# Tuning an antibody Fv against ribonuclease VapC

This site on ribonuclease VapC poses a mixed chemical problem. Its helices expose aromatic and aliphatic side chains beside charged ones, while a connecting loop offers backbone groups and an aspartate. A binder has to cover the greasy patches while giving the polar groups partners.

Target sequence: MTRPIIDASVALNWFLSSEHTPASLALLETEHIRAPDILTAEVRGVLRSLASTGDISTVVLSAMERRLGLLAIETLPSDPHLKEAYRLAQILSEPIYSCIYLALAMATDAPLVTSDRRFYSAVRRVGATGGQVRFVGEEV

Starting Fv: VH: EVQLVESGGGLVQPGGSLRLSCAASGYTLRYYWVHWVRQAPGKGLEWIGGILLAQELTIFSPKFKGRFTISADTSKNTAYLQMNSLRAEDTAVYYCARLDSDHVFDYWGQGTLVTVSS VL: DIQMTQSPSSLSASVGDRVTITCRASSSNPSIKVHWYQQKPGKAPKLLIYSNSNLYSGVPSRFSGSRSGTDFTLTISSLQPEDFATYYCQQHYDYPTFGQGTKVEIK

Predicted structure:
Amino acid sequence: MTRPIIDASVALNWFLSSEHTPASLALLETEHIRAPDILTAEVRGVLRSLASTGDISTVVLSAMERRLGLLAIETLPSDPHLKEAYRLAQILSEPIYSCIYLALAMATDAPLVTSDRRFYSAVRRVGATGGQVRFVGEEV
Amino acid sequence: EVQLVESGGGLVQPGGSLRLSCAASGYTLRYYWVHWVRQAPGKGLEWIGGILLAQELTIFSPKFKGRFTISADTSKNTAYLQMNSLRAEDTAVYYCARLDSDHVFDYWGQGTLVTVSS
Amino acid sequence: DIQMTQSPSSLSASVGDRVTITCRASSSNPSIKVHWYQQKPGKAPKLLIYSNSNLYSGVPSRFSGSRSGTDFTLTISSLQPEDFATYYCQQHYDYPTFGQGTKVEIK
Repeated sequence: MTRPIIDASVALNWFLSSEHTPASLALLETEHIRAPDILTAEVRGVLRSLASTGDISTVVLSAMERRLGLLAIETLPSDPHLKEAYRLAQILSEPIYSCIYLALAMATDAPLVTSDRRFYSAVRRVGATGGQVRFVGEEV
Repeated sequence: EVQLVESGGGLVQPGGSLRLSCAASGYTLRYYWVHWVRQAPGKGLEWIGGILLAQELTIFSPKFKGRFTISADTSKNTAYLQMNSLRAEDTAVYYCARLDSDHVFDYWGQGTLVTVSS
Repeated sequence: DIQMTQSPSSLSASVGDRVTITCRASSSNPSIKVHWYQQKPGKAPKLLIYSNSNLYSGVPSRFSGSRSGTDFTLTISSLQPEDFATYYCQQHYDYPTFGQGTKVEIK
């Protein structure tokens, strides 16, 4: 069992329908997925931003937040990985928050599964990190 | 092609129960919100509630919570509206509709008529 | 909860007329978005305009939508014979709620 690390882009596909929703739900339903403990805050932040702009309703937001709180996702501490995340952010020219997910994946010898094509491509181009990332629904 | 087809309407006495079906084709119902909207004869549209089956989410208008329930069956690609303790004012055409990412109802069924009278 | 008060409830117009239908929201919240539907007798509603002003695919360009404060407007620039129908606005800020409808009849 690989026990993949997922990021917020994958988790958001559970609630906001996209072409990657089927593969993202398959991970939730069939894998022992893990994430850094910042995942829930990041997902809630995106959903609340959508509600504040009127892109989702406040009733839907409340239901999604309740469901998110009930999901049994294994979370791991982010704090031990912040120093490495800063280093990766500089190497990759990517935001620190995205690199926390990558740093955790590297520290646990697990793949990071993402549905963010831009971040995926950035990580793939660097030899030290390229083997650590998968795109959701794509074969290794 | 996306299609929604309602069925299960008919004549029922006050206090009775009825289950409506919304069969979806051309897409996988499990991944999209499906909503129920009704329209009494000569009246406007009224939202009842909706379901997103993949995440086990159900939302309801406060008016209908408690008497109506919404469910779905992935293997049949079908959503259901269970109506209990029916009253004459529940007489309406019942539509199912799909919600897109902009939270608008982009596909509607043709509706099924429920008549509640003694 | 946000109520939509739609006016007029009905109107009579001739082919070629400019027709304007208004929905007023009970709240000035800038996050309110309004969608417009057309319904012909015995048929399900069809989406025309979404998020105040965006034309849905396949809808003729004579239909347009706009917002000013709490007033949301559907305009038909030159009424055609196929446009005689009932029109509904709908918001979704909290719960989906619909206006009462505007019946557009030929004169």

All structures and binding outcomes here come from computation, not experiment. Numbering is sequential along each chain, with no antibody scheme. Binder residues carry VH or VL, and unprefixed residues belong to the target.

## 1. VH L57Y

VH L57, in CDR-H2, packs against A63, M64 and R67 on a target helix. Judged against the running best, the variant's predicted hold is far looser. No reliable pose emerges, so new contacts cannot be read. The rigid phenol may be too bulky for leucine's space.

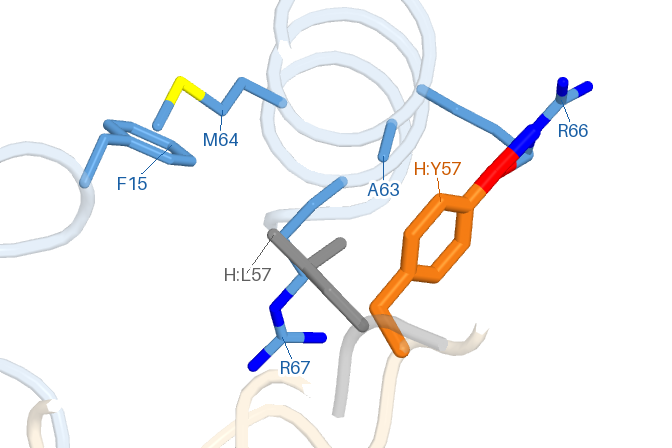
VH L57Y near A63, M64 and R67, with the old side chain gray, the new one orange and target residues blue. Dashes in these pictures mark polar contacts in a single prediction; the text counts only contacts that most of the models share.

## 2. VH W33Y

VH W33, in CDR-H1, rests on V60. The computed verdict is that the substitution is strongly destabilizing for binding. The variant has no dependable placement on the target. Tyrosine may be unable to match the indole's broad cover of the valine, or its support of neighboring loops.

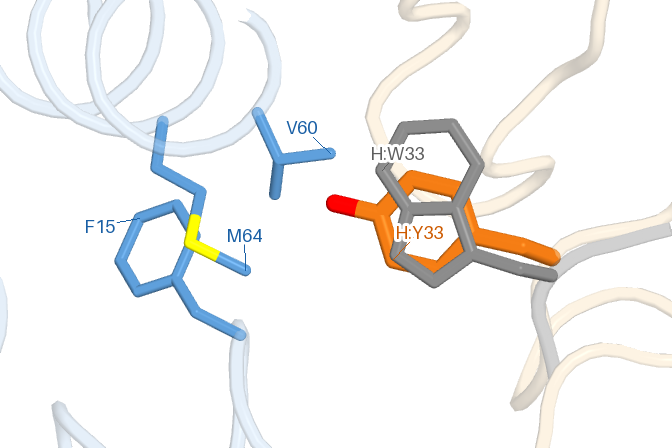
VH W33Y with F15, V60 and M64.

## 3. VH L52I

VH L52, in CDR-H2, only grazes W14 and F15. According to the prediction, the variant binds worse than the running best. Isoleucine merely brushes S17, while VH A54 leaves L25 and VH Q55 loses its backbone hydrogen bond to R67. Branching close to the backbone probably disturbs the loop without improving reach.

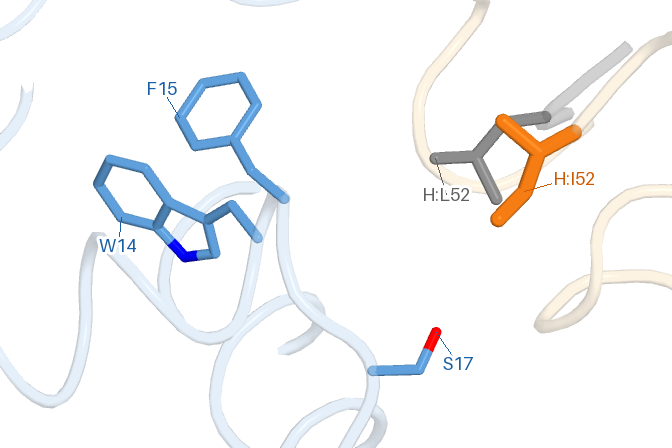
VH L52I with W14, F15 and S17.

## 4. VL S31A + D94K

VL S31, in CDR-L1, hydrogen-bonds to the S52 backbone, and VL D94, in CDR-L3, has a backbone hydrogen bond to S57. The variant's modelled grip tightens, and it becomes the running best.

VL A31 lightly touches the stretch from A51 to G54. VL K94 forms a backbone-to-backbone hydrogen bond with V59, although VL Y95 stops packing there. Lysine gains no salt bridge, so a shift in the loop may be responsible, but neither substitution can be credited alone.

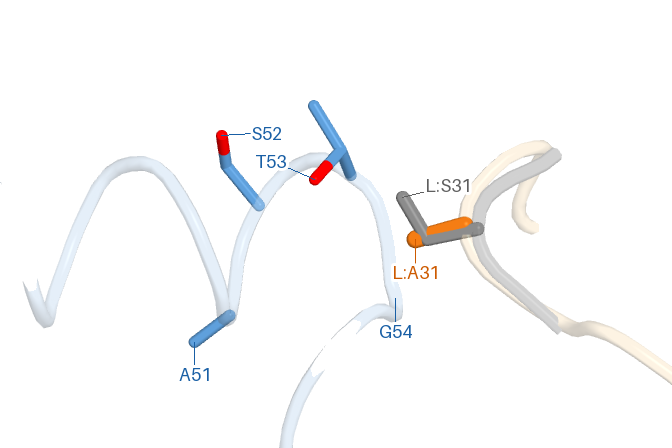
VL S31A with A51, S52, T53 and G54.

## 5. VH R30S

VH R30, in CDR-H1, forms a salt bridge with E29. With the running best as the baseline, the substitution lowers predicted affinity. Serine keeps no stable contact with the target. Short and uncharged, it presumably cannot replace arginine's long reach to the carboxylate.

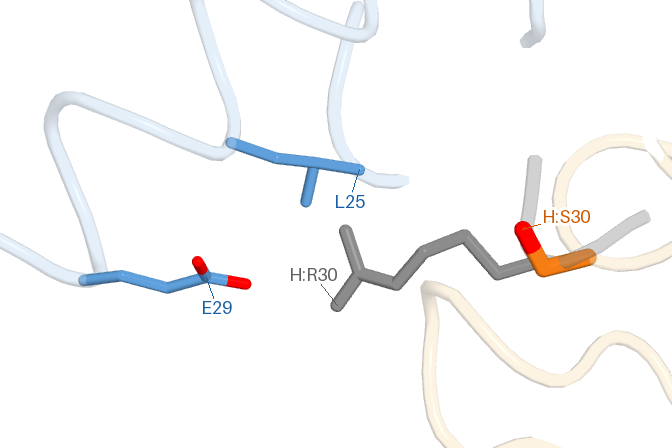
VH R30S with L25 and E29.

## 6. VH Y32F

VH Y32, in CDR-H1, lies against S17. The variant's computed hold is neither firmer nor looser than that of the running best, so it is not kept. Phenylalanine still skims S17, suggesting that the hydroxyl contributes little.

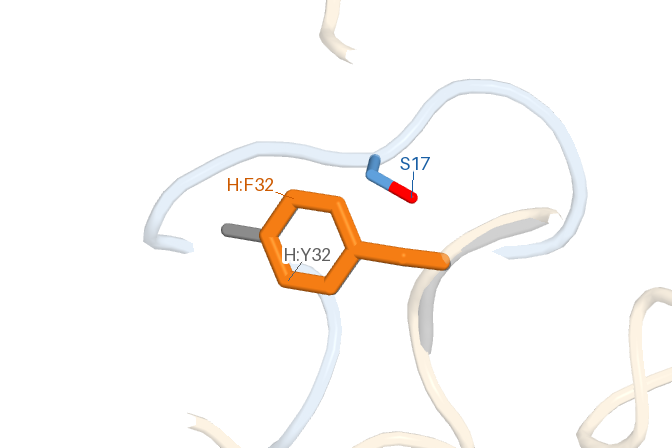
VH Y32F beside S17.

## 7. VH L57F

This substitution again replaces the leucine seated on A63, M64 and R67. The prediction rates it as strongly destabilizing for binding, and no credible pose results. Since phenylalanine fares like tyrosine, the likely obstacle is the ring's size and shape, not the hydroxyl.

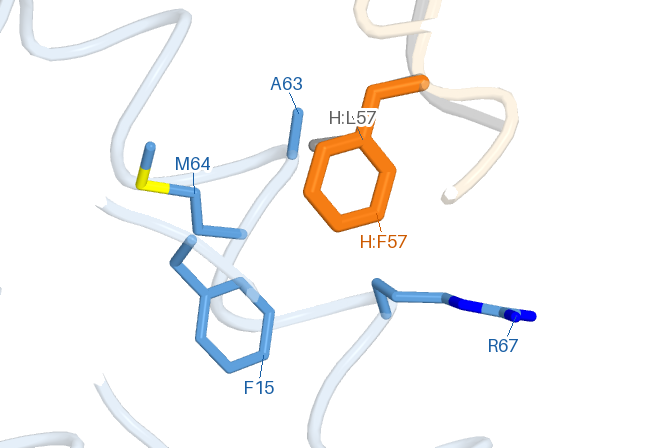
VH L57F with F15, A63, M64 and R67.

## 8. VL P96F

VL P96, in CDR-L3, has no lasting target contact. According to the prediction, the variant binds far better than the running best, which it replaces.

The new ring packs on S57 and V60, and VL Y95 returns to V59. In exchange, VH H103 stops packing on D55, VL H92 leaves S57, and VL K94 loses its bond to V59. Phenylalanine probably fills a gap that proline cannot span, burying enough surface to outweigh these losses.

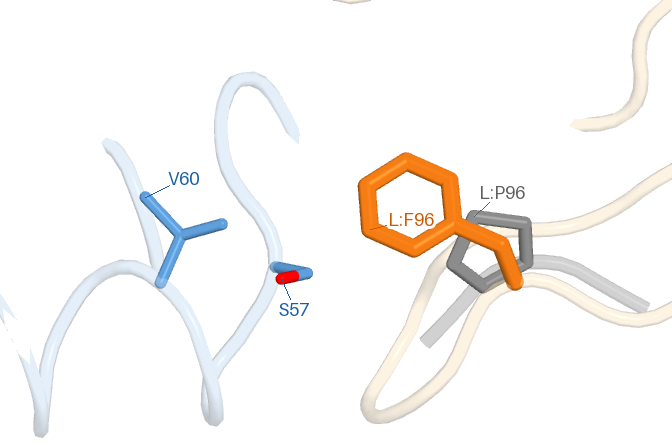
VL P96F with S57 and V60.

## 9. VL Y93F

VL Y93, in CDR-L3, pairs its backbone with that of T58. The variant's predicted grip neither tightens nor loosens, and the running best stands. The hydrogen bond survives, as expected for one that needs no side-chain hydroxyl. VL K94 regains its bond to V59 while VH E56 loses its salt bridge with R67, changes that may offset each other.

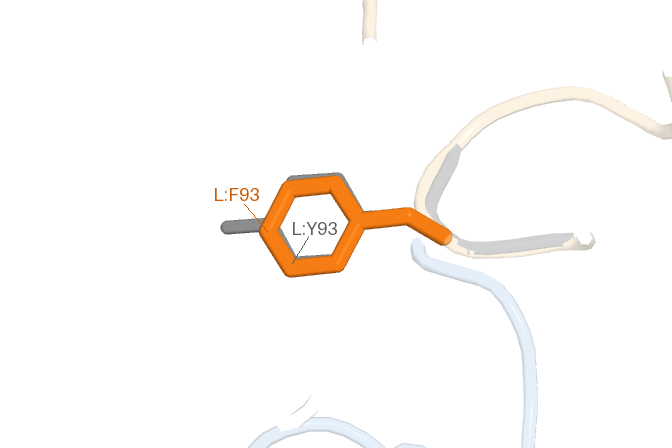
VL Y93F, with no target residue near enough to draw.

## 10. VL Y93V + F96S

VL Y93 supplies the backbone bond to T58, and VL F96 covers S57 and V60. Relative to the running best, the pair lowers computed affinity.

VL V93 keeps the bond and adds another to T58, but VL S96 has no persistent contact. VL K94 trades its hydrogen bond to S57 for packing on V59. Losing the ring at VL 96 is the likeliest cost, though this variant does not isolate it.

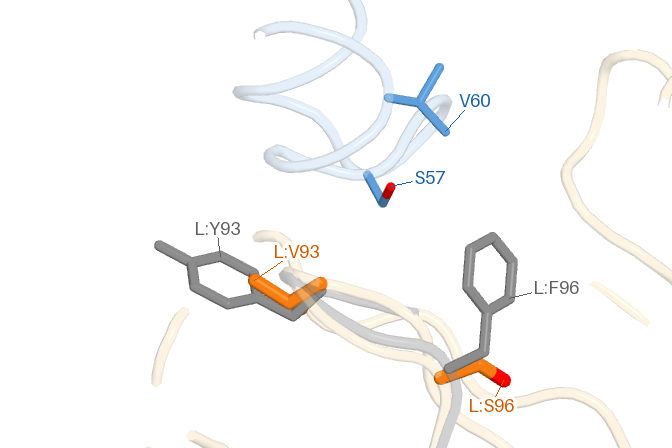
VL Y93V + F96S with S57 and V60.

## 11. VH Y32F + VL K94R

VH Y32 packs on S17, and VL K94 has a backbone hydrogen bond to S57. The variant's modelled hold is about as firm as that of the running best, and neither substitution carries forward. Both contacts persist, plausibly because the swaps preserve a ring at one position and a positive charge at the other.

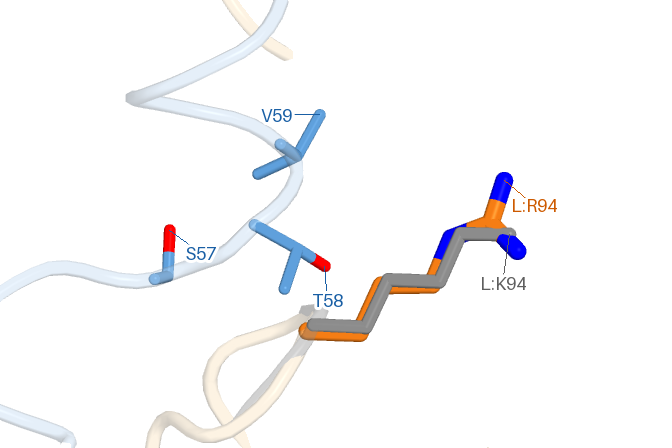
VL K94R with S57, T58 and V59.

## 12. VL A31H

VL A31 sits at the margin of A51, S52, T53 and G54. The computed verdict is neutral for binding, so alanine stays. Histidine packs on S52 and T53, but this added contact may be too peripheral to matter.

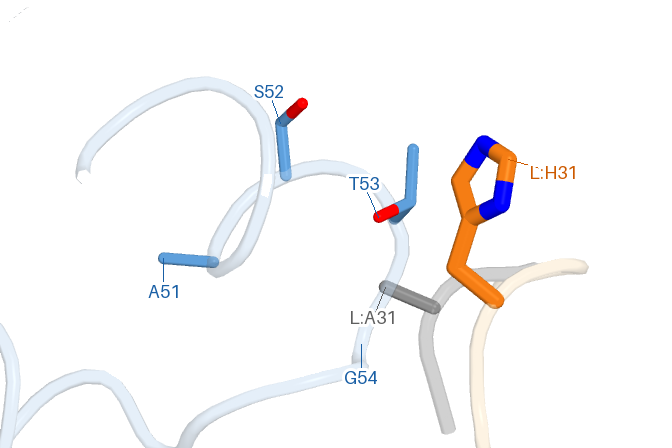
VL A31H with A51, S52, T53 and G54.

## 13. VL Y95A + F96L

These neighboring CDR-L3 rings cover V59 and the S57/V60 patch, respectively. The variant is predicted to bind far worse than the running best.

VL A95 scarcely reaches V59, and VL L96 makes no sustained contact. The backbone hydrogen bonds of VL K94 to S57 and VH Q55 to R67 disappear, as does the VH E56 salt bridge. Gains by VH H103 at D55 and VL Y93 at T58 do not compensate. Removing both rings probably undermines the packing and shifts the Fv, although their separate shares are unknown.

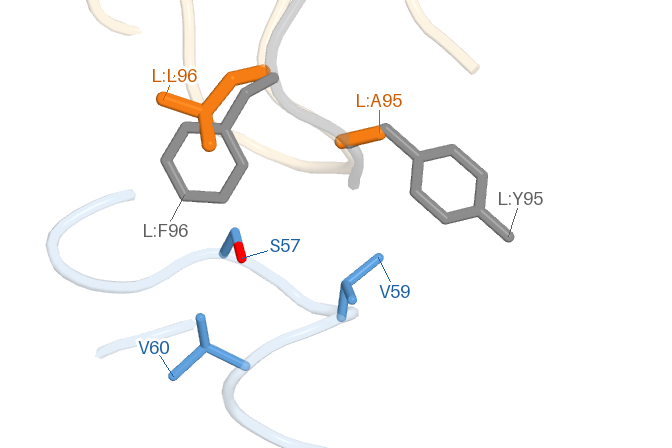
VL Y95A + F96L with S57, V59 and V60.

## 14. VH L52Y

In the running best, VH L52 makes only glancing contact with F15. The variant's predicted grip tightens, and the substitution is kept. Tyrosine packs on W14 and F15 and hydrogen-bonds to the W14 backbone. Its longer, polar-tipped side chain apparently crosses a gap that leucine and isoleucine leave open.

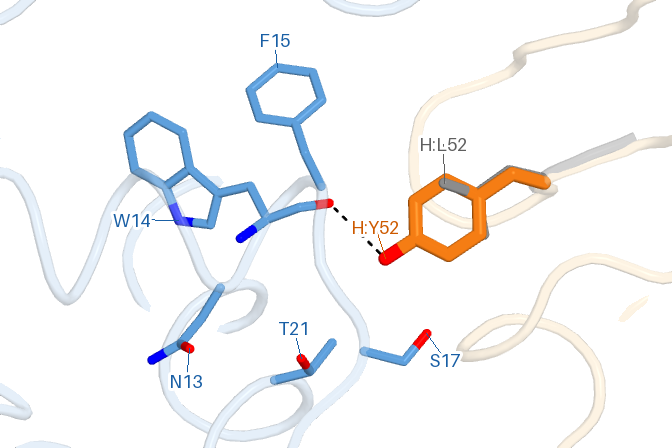
VH L52Y with W14, F15 and S17.

## What the predictions favor

The best design overall carries VH L52Y and VL S31A + D94K + P96F. It is predicted to bind far better than the starting Fv, with a confidently modelled interface.

Final Fv: VH: EVQLVESGGGLVQPGGSLRLSCAASGYTLRYYWVHWVRQAPGKGLEWIGGIYLAQELTIFSPKFKGRFTISADTSKNTAYLQMNSLRAEDTAVYYCARLDSDHVFDYWGQGTLVTVSS VL: DIQMTQSPSSLSASVGDRVTITCRASSSNPAIKVHWYQQKPGKAPKLLIYSNSNLYSGVPSRFSGSRSGTDFTLTISSLQPEDFATYYCQQHYKYFTFGQGTKVEIK

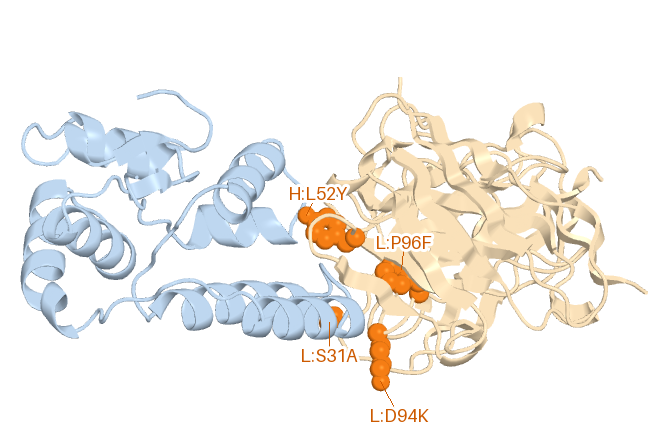
The final complex, with the target pale blue, the binder pale orange and side chains that differ from the start as orange spheres.

The predictions favor aromatic rings where there is room to reach hydrophobic target surface: tyrosine at VH 52 for W14 and F15, tryptophan at VH 33 and phenylalanine at VL 96 for V60, and probably tyrosine at VL 95 for V59. The helix face at A63, M64 and R67 instead prefers leucine at VH 57.

Among polar contacts, arginine at VH 30 is favored opposite E29. The salt bridges from VH E56 to R67 and VL K33 to D55 are present but not directly tested. VL 93 and VL 94 bond through their backbones and tolerate conservative swaps, while VH 32 can lose its hydroxyl and VL 31 accepts alanine or histidine.

The substitutions to avoid, on these predictions, are tyrosine or phenylalanine at VH 57, tyrosine at VH 33, isoleucine at VH 52, serine at VH 30, and combinations that strip the rings from VL 95 and VL 96.